# Substitutions in a minibinder against the molybdopterin synthase sulfur carrier subunit

The target was the molybdopterin synthase sulfur carrier subunit from Gammaproteobacteria.

Target sequence: MMLQIHYFASVREAVGRDREQIELPGDVATVADLVRHLRTVDAGFERMIGEQEQVLVAVNQAVAGDEGAVADGDEVAFFPPMSGG

Starting binder sequence: QIRKSGGKITLLDNRPNPKTGGPIYYIAEVRESLVSKMSPEQREAFEDAIDFVENAKPKDYKRGERVFKRFREVSKKNPGVPVRVLIANPPPQ

The two are predicted to dock like this:
């Protein structure tokens, strides 16, 4: 599975890059699976989550929750919320 | 919200939308050092996006899509100043 990933704002700073194309195990099917994978392979991403920063996800320009599907060729964006109102 | 970090200026907004199940998120990001090189048209679009993010009221939710789409489209005409734009809609209900 190949995804195009974009990182915005504080997420970009945490991972040290603004975009990448990544290959994932074929058993990754959801946003939760993707997040788990990124936490495993990216120390900056793991630290951000461990510091309890909220991160929002969009798949193909639609906001997605943990059960949202990800598929080969998708564009995925990680971005922070506005301050939590 | 307007953030500056990592040499980038990031515009962020999440507006409640009464016709969807949740907010629409708008993000535009540009390298700060390239802002001075914007064309007049691109600068106008950038300033409109800033105004929306800083001043728009909840009733103005439809303006956000137009403003951020324009900033994206005008920026394609000036590849010397690239802008990344995300418009993230709630999932269909």
């Amino acid at each position: 599975m190949m995804l195009q990933i974009h990182y915005f704002a504080s997420v970009r700073e945490a991972v040290g890059r603004d975009r990448e194309q990544i290959e994932l195990p074929g058993d990754v099917a959801t946003v939760a699976d993707l997040v788990r994978h990124l936490r495993t392979v990216d120390a900056g991403f793991e630290r951000m989550i461990g510091e309890q920063e909220q991160v929002l996800v969009a798949v193909n320009q639609a906001v997605a929750g943990d059960e949202g599907a990800v598929a080969d060729g998708d564009e995925v964006a990680f971005f922070p919320p506005m301050s939590g109102g | 919200q307007i953030r500056k970090s990592g040499g980038k200026i990031t515009l962020l907004d999440n507006r409640p939308n009464p016709k969807t199940g949740g907010p629409i998120y708008y993000i535009a990001e540009v390298r700060e050092s390239l802002v001075s090189k914007m064309s007049p048209e691109q600068r106008e679009a950038f300033e409109d996006a800033i105004d929306f993010v800083e001043n728009a009221k909840p009733k103005d939710y439809k303006r956000g899509e137009r403003v951020f789409k324009r900033f994206r489209e005008v920026s394609k005409k000036n590849p010397g100043v690239p802008v990344r734009v995300l418009i993230a809609n709630p999932p269909p209900q």

All structures and outcomes below were computed, and none was confirmed by experiment.

## Around target Arg12 and the Gln61 loop

The first variant was Arg3Leu+Glu29Gln. Binder Arg3, on strand 1, only grazed the target, while Glu29, on strand 3, lay against target Phe8, hydrogen-bonded to the Ala9 backbone and formed a salt bridge with Arg12. Benchmarked against the starting design, the variant ranked far lower for predicted binding and was dropped. No reliable pose emerged. Neutralizing Glu29 was a plausible cause, although Arg3Leu could have contributed.

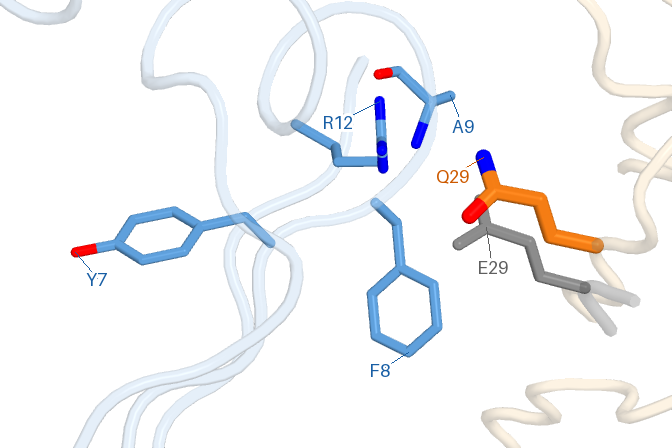
Glu29Gln, with the old side chain in gray, the new one in orange, and target Tyr7, Phe8, Ala9 and Arg12 in blue. Only one of the repeated predictions is pictured each time, with dashes for its possible hydrogen bonds; the text goes by what most predictions agree on, which may be fewer bonds.

Asn89Arg changed a binder loop residue whose backbone hydrogen-bonded to the backbones of target Gln61 and Val63. The variant showed better predicted binding and became the baseline. Arg89 kept the same bonds, so its own contacts did not explain the gain. Elsewhere, binder Arg84 acquired a salt bridge to target Asp18, which may have helped.

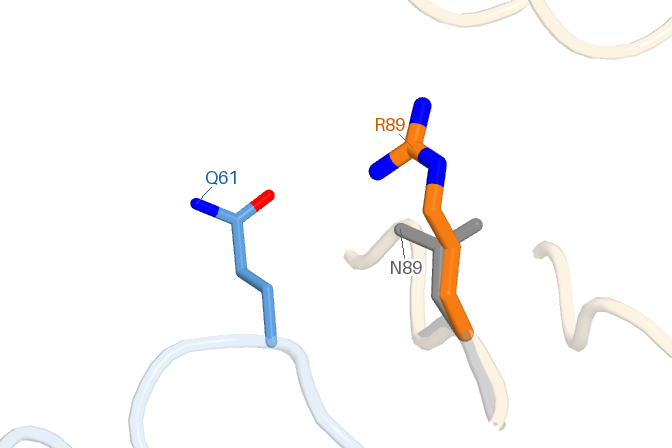
Asn89Arg beside target Gln61.

Gly6Ala added a methyl group to a binder loop glycine whose backbone hydrogen-bonded to target Glu13. Were it adopted, the target was expected to be held about equally tightly, so the baseline stayed. Ala6 rested against Glu13, apparently an even trade for the hydrogen bond.

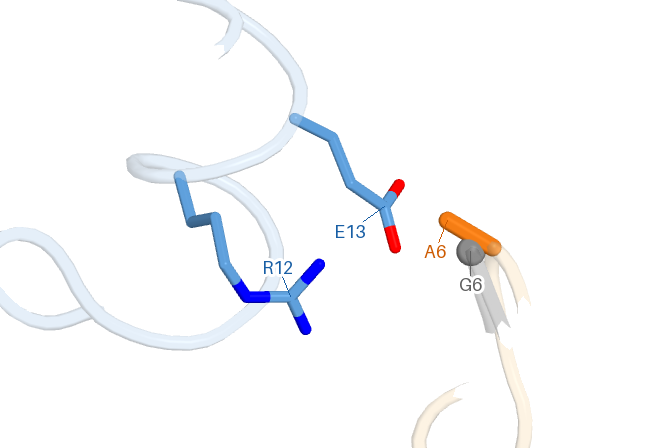
Gly6Ala near target Arg12 and Glu13.

Ser5Asp+Ala88Leu altered binder Ser5 on strand 1, hydrogen-bonded to target Glu13, and binder Ala88 on strand 4, which brushed target Ala58, Gln61 and Val63. Against the baseline, the pair ranked far lower for predicted binding and was discarded. Asp5 met target Ala9 and Glu13 and bonded to Arg12 through its own backbone. Leu88 pressed on target Ala58, Gln61 and Phe79, while binder Leu86 lost target Ala77 and Phe79, and binder Arg84 lost its salt bridge. Repulsion from Glu13, crowding by the new leucine, or both could have been responsible.

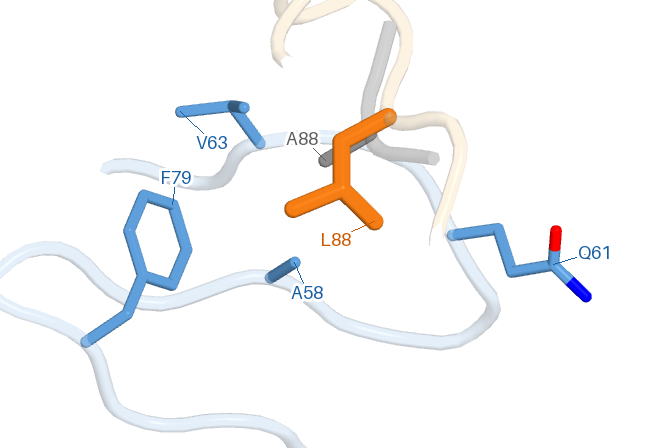
Ala88Leu among target Ala58, Gln61, Val63 and Phe79.

Gly6Ser+Pro91Gln changed the glycine bonded to target Glu13 and a binder loop proline that skimmed target Val63. The variant showed essentially unchanged predicted binding and was not kept. Ser6 only grazed target Arg12 and Glu13, and Gln91 leaned on target Ala62. Both loop positions seemed to tolerate these polar replacements.

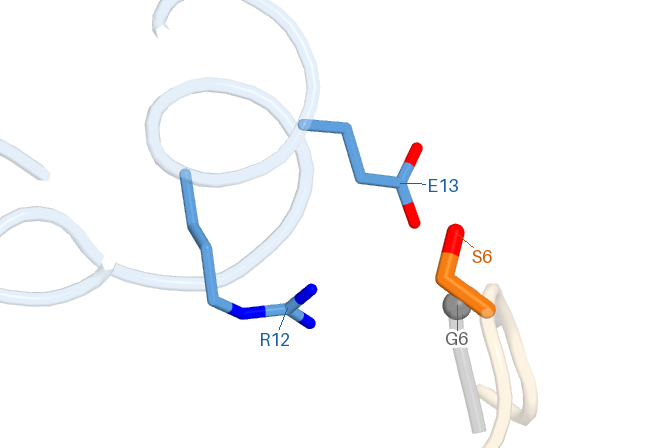
Gly6Ser near target Arg12 and Glu13.

## Target Phe8 and its charged neighbors

Ile27Leu+Arg89Lys replaced the binder's strand 3 isoleucine, which sat on target Phe8 and Phe79, and the arginine paired with target Gln61 and Val63. With this pair adopted, the predicted hold on the target would have been about the same, and the baseline stood. Both new residues preserved those contacts, and binder Gln1 gained a hydrogen bond to target Ser83. Leucine presumably supplied similar hydrophobic surface, while backbone pairing did not require arginine.

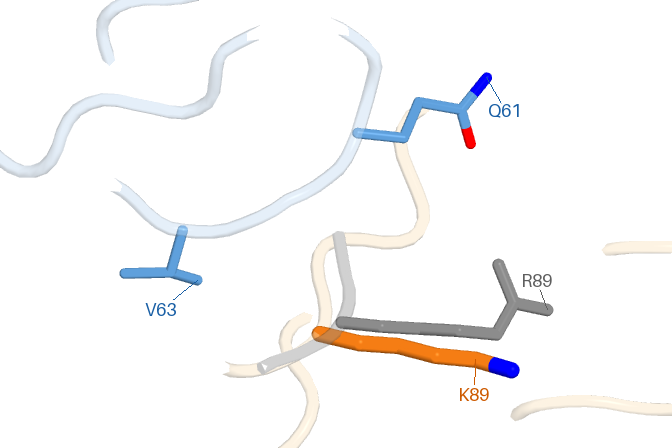
Arg89Lys beside target Gln61 and Val63.

Glu29Asp shortened the binder acid that contacted target Phe8, Ala9 and Arg12. It ranked about level with the baseline for predicted binding and was not carried forward. Asp29 lost the hydrogen bond to Ala9 but retained the Phe8 contact and the Arg12 salt bridge, suggesting that charge mattered more than reach.

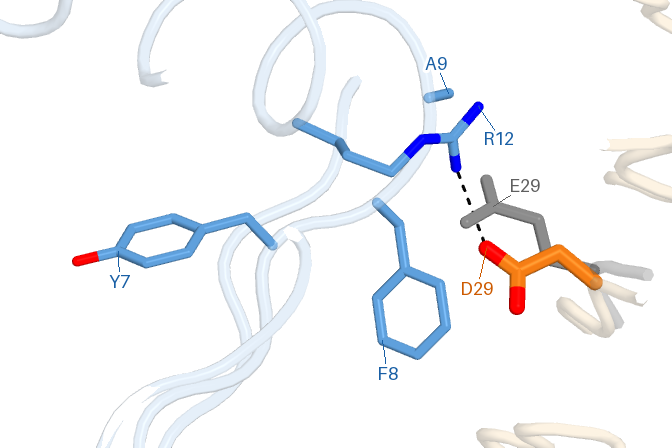
Glu29Asp with target Tyr7, Phe8, Ala9 and Arg12.

Ser5Lys+Glu29Arg put positive charges in place of the serine bonded to target Glu13 and the acid paired with target Arg12. The variant showed far poorer predicted binding and was rejected. The binder could not be placed with confidence. Repulsion between binder Arg29 and target Arg12 would fit the other results at this position, but Lys5 could not be excluded as a cause.

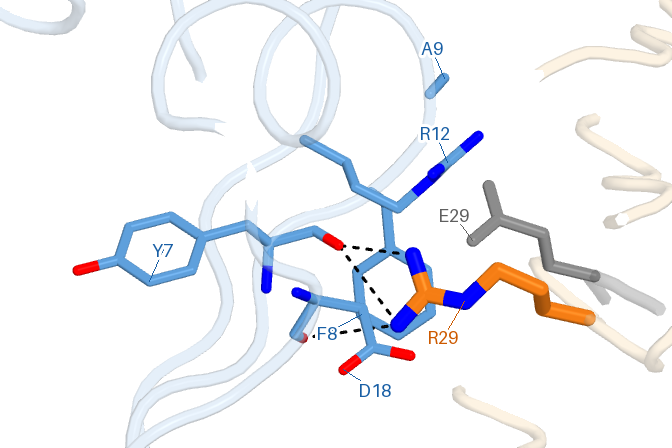
Glu29Arg with target Tyr7, Phe8, Ala9, Arg12 and Asp18.

Arg84Asn+Leu86Pro changed strand 4. Binder Arg84 hydrogen-bonded to the backbones of target Tyr7 and Asp18, formed a salt bridge with Asp18 and touched Phe8 and Arg19. Binder Leu86 covered target Phe8, Ala77 and Phe79. Had the pair been adopted, the target was predicted to be held far more weakly. Again there was no dependable pose. Proline lacks a backbone amide hydrogen and may have disrupted the strand, while asparagine probably lacked arginine's reach.

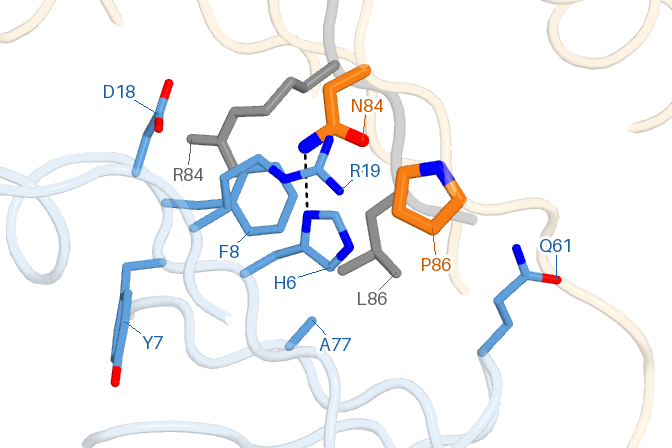
Arg84Asn+Leu86Pro with target His6, Tyr7, Phe8, Asp18, Arg19, Gln61 and Ala77.

Arg84Trp alone replaced the same arginine, which made its bonds to target Tyr7 and Asp18 close to the like charges of target Arg12 and Arg19. Benchmarked against the baseline, it ranked lower for predicted binding and was dropped. Trp84 lay against target His6, Phe8 and Arg19 without those bonds, and binder Gln1 traded target Met82 for Ser83. Aromatic packing and relief of repulsion apparently could not make up for the lost polar contacts.

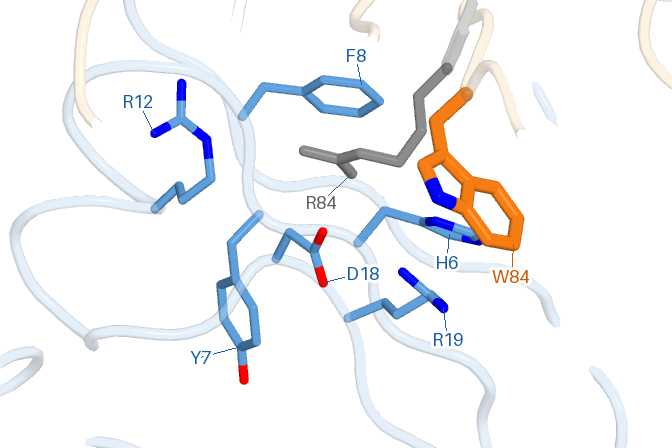
Arg84Trp among target His6, Tyr7, Phe8, Arg12, Asp18 and Arg19.

## Binder strand 2 and the preceding loop

Thr10Asp introduced an acid where the binder's threonine had only brushed target Ala9 and Arg12. The variant showed better predicted binding and became the baseline. Asp10 settled against Ala9 and formed a salt bridge with Arg12, which also gained a hydrogen bond from binder Ser5. Binder Glu29 lost target Phe8 and Ala9 and now lay near the like-charged Asp18, and binder Arg84 lost its salt bridge. Fuller engagement of Arg12 likely outweighed these costs.

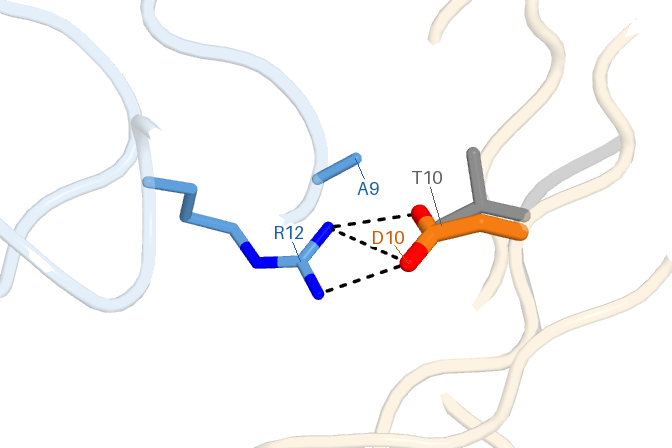
Thr10Asp beside target Ala9 and Arg12.

Asp13Arg+Asn14Asp changed neighbors near target Met82. Binder Asp13 hardly reached it, whereas Asn14 touched it and hydrogen-bonded to its backbone. With the pair adopted, the target was expected to be held more tightly, and both substitutions entered the baseline. Arg13 remained marginal, Asp14 touched Met82 without the hydrogen bond, and binder Leu12 gained contact with target Pro80. Better seating of the strand was a possible reason, but neither substitution could be credited alone.

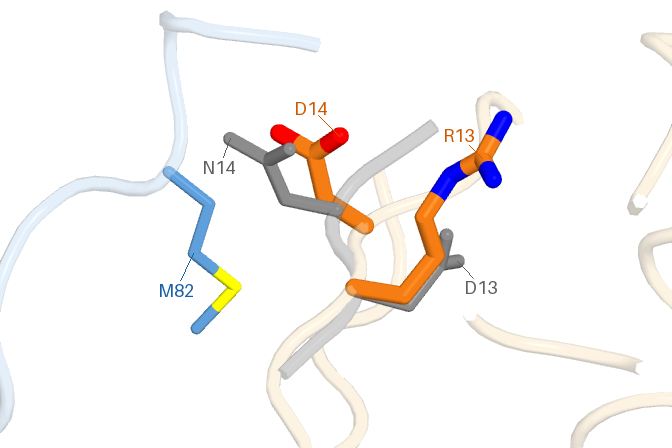
Asp13Arg+Asn14Asp near target Met82.

Gly6Leu enlarged the binder loop glycine, by then only in light contact with target Glu13. It ranked below the baseline for predicted binding and was discarded. Leu6 rested on Glu13, and binder Arg3 formed a salt bridge with that residue while approaching the like charge of target Arg12. Binder Ser5 lost its Arg12 hydrogen bonds and its Glu13 contact. Since alanine and serine had been tolerated earlier, leucine's bulk probably displaced the loop.

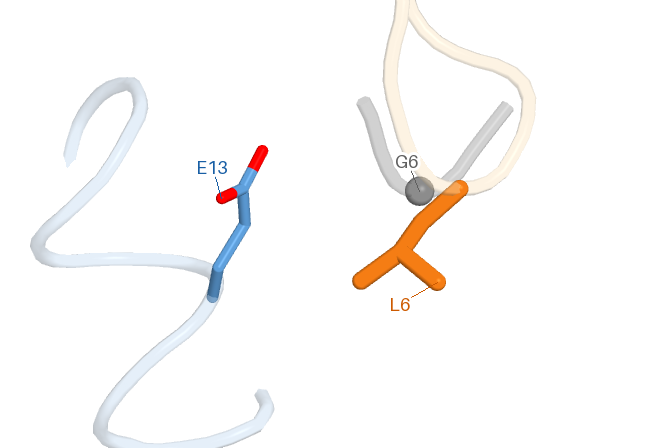
Gly6Leu beside target Glu13.

## The hydrophobic face around target Phe79

Ile27Val trimmed a binder side chain that spanned target Phe8, Phe79 and Met82. Predicted binding showed little change, and isoleucine stayed. Val27 reached only Phe8, suggesting that neighboring binder residues covered the rest adequately.

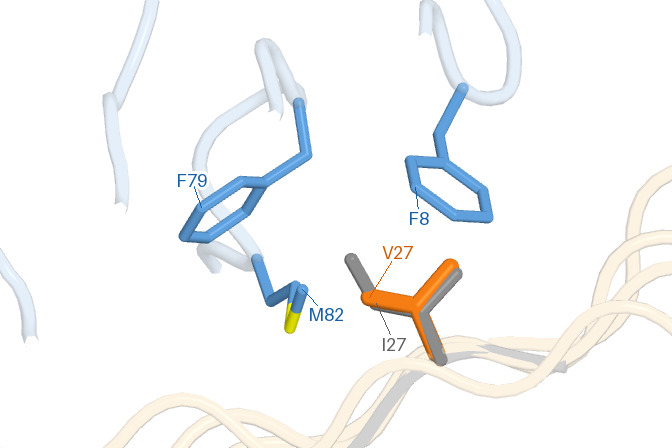
Ile27Val with target Phe8, Phe79 and Met82.

Arg84Lys+Leu86Met replaced the binder arginine hydrogen-bonded to target His6, Tyr7 and Asp18, and the leucine on target Phe8, Ala77 and Phe79. Adopting the pair was predicted to loosen the hold on the target, so it was set aside. Lys84 touched His6 and Phe8 but bonded only to the Asp18 backbone. Met86 kept leucine's partners, although binder Ala88 lost Phe79. Lysine's smaller hydrogen-bonding capacity was a likely factor, but methionine's effect was not isolated.

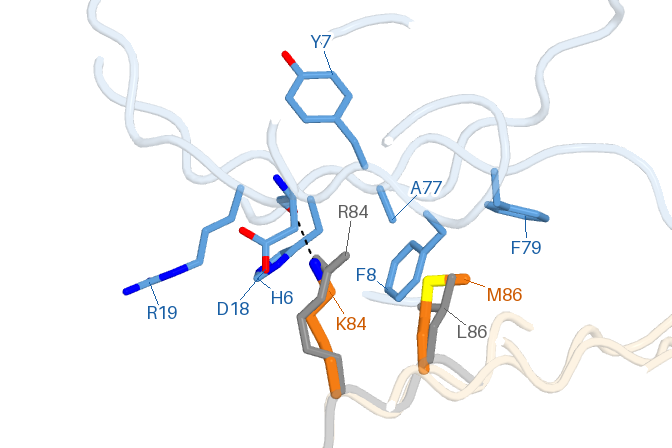
Arg84Lys+Leu86Met with target His6, Tyr7, Phe8, Asp18, Arg19, Ala77 and Phe79.

Leu12Trp+Leu86Phe enlarged binder Leu12 on strand 2, which lay on target Pro80 and Met82, and binder Leu86, which lay on target Phe8, Ala77 and Phe79. Compared with the baseline, it ranked far lower for predicted binding and was rejected. Both aromatics kept those partners, and Phe86 also reached target Ala58 and Gln61. However, binder Tyr25 and Ile27 lost target Met82, and binder Glu29 lost its packing against target Arg12. One or both rings may have wedged the surfaces apart.

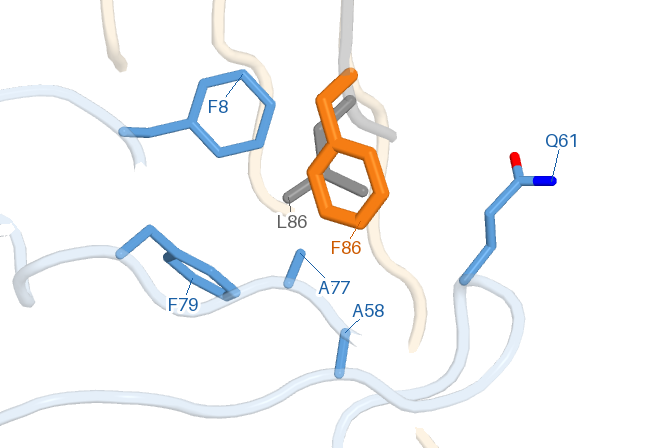
Leu86Phe among target Phe8, Ala58, Gln61, Ala77 and Phe79.

Tyr25Leu removed a ring on binder strand 3 that covered target Leu56, Val63, Phe79 and Met82. The variant showed poorer predicted binding and was dropped. Leu25 no longer reached Leu56, while binder Leu86 and Ala88 lost target Ala77 and Phe79, respectively. Tyrosine's length and flat surface probably suited this broad patch better.

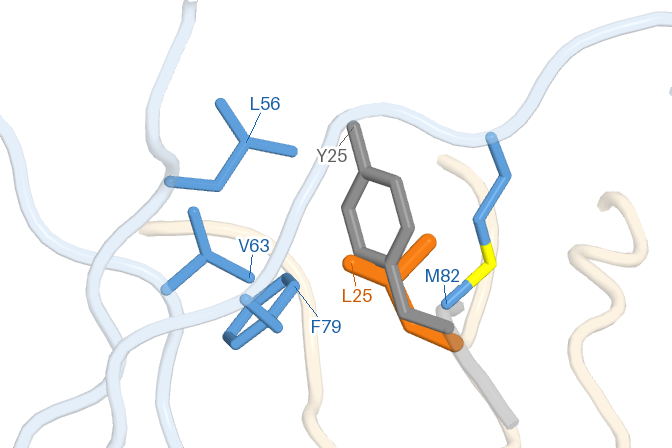
Tyr25Leu with target Leu56, Val63, Phe79 and Met82.

Ile27Val+Arg89Ile again shortened the binder residue on target Phe8, Phe79 and Met82, and also replaced the arginine paired with target Gln61 and Val63. Were both adopted, the target was expected to be held about as tightly, so the baseline remained. Val27 touched only Phe8, Ile89 kept the backbone bonds, and binder Pro90 met Val63. Positive charge at position 89 thus appeared dispensable.

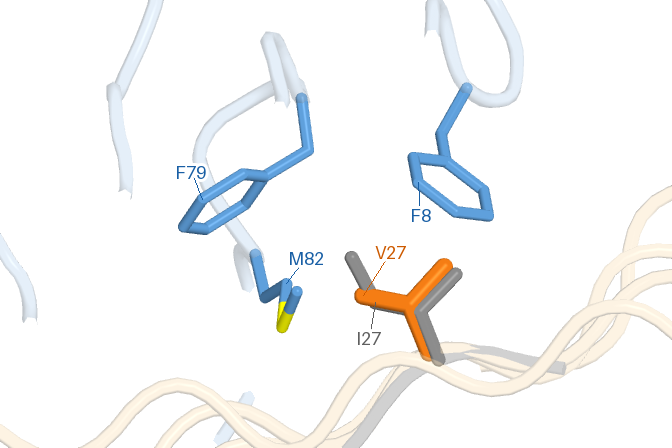
Ile27Val facing target Phe8, Phe79 and Met82.

## The outer stretch of binder strand 2

Arg15Leu+Asn17Asp changed binder residues that had no lasting contact with the target. Benchmarked against the baseline, the variant ranked higher for predicted binding and was kept. Neither new residue engaged the target consistently, and binder Leu86 and Ala88 lost target Ala77 and Phe79, respectively. The contacts did not explain the gain.

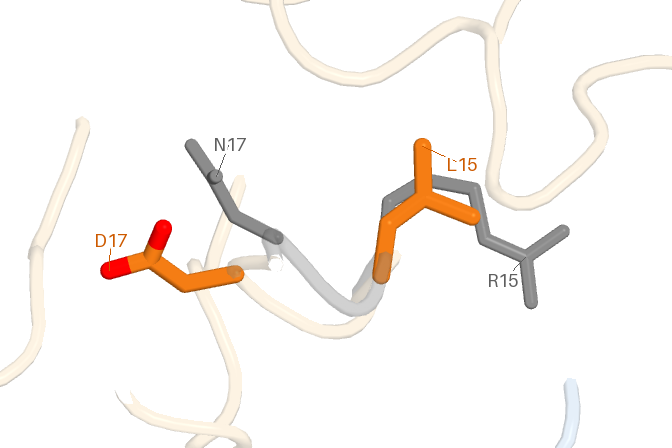
Arg15Leu+Asn17Asp, with no target residue close enough to draw.

## The whole interface

That last variant was the best overall, carrying Thr10Asp+Asp13Arg+Asn14Asp+Arg15Leu+Asn17Asp+Asn89Arg. It ranked far above the starting design for predicted binding, and its interface was modelled with confidence.

Final binder sequence: QIRKSGGKIDLLRDLPDPKTGGPIYYIAEVRESLVSKMSPEQREAFEDAIDFVENAKPKDYKRGERVFKRFREVSKKNPGVPVRVLIARPPPQ

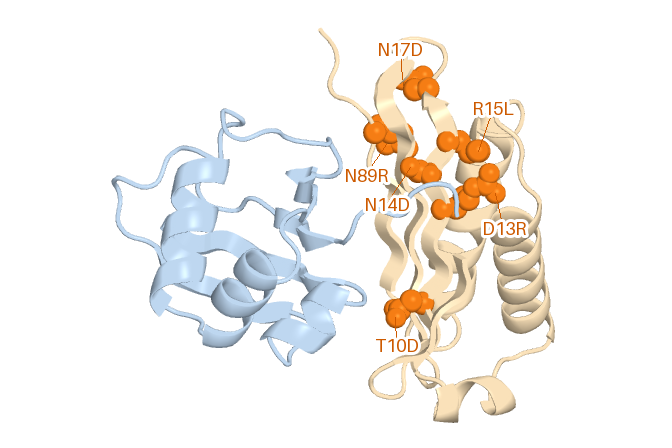
The final complex, with the target in pale blue, the binder in pale orange and the side chains that differ from the start as orange spheres.

The predictions favored acids around target Arg12, with aspartate at binder position 10 and either glutamate or aspartate at 29. They preferred arginine at binder position 84, where it hydrogen-bonded to target His6 and the Tyr7 and Asp18 backbones. Binder position 89 paired with target Gln61 and Val63 through its backbone. Arginine outranked asparagine there, and lysine and isoleucine were tolerated in combined variants. The substitutions at binder positions 13 and 14, and at 15 and 17, were favored as pairs, without a clear structural cause.

Across target Phe8, Phe79, Pro80 and Met82, the predictions favored fitted hydrophobic side chains on the binder: tyrosine at 25, isoleucine, leucine or valine at 27, and leucines at 12 and 86. They disfavored leucine at 6 or 25 and tryptophan at 84. They also disfavored variants that removed the acid at 29, charged position 5, enlarged 88, put proline at 86 or placed aromatics at both 12 and 86, although each of those warnings rested on paired substitutions.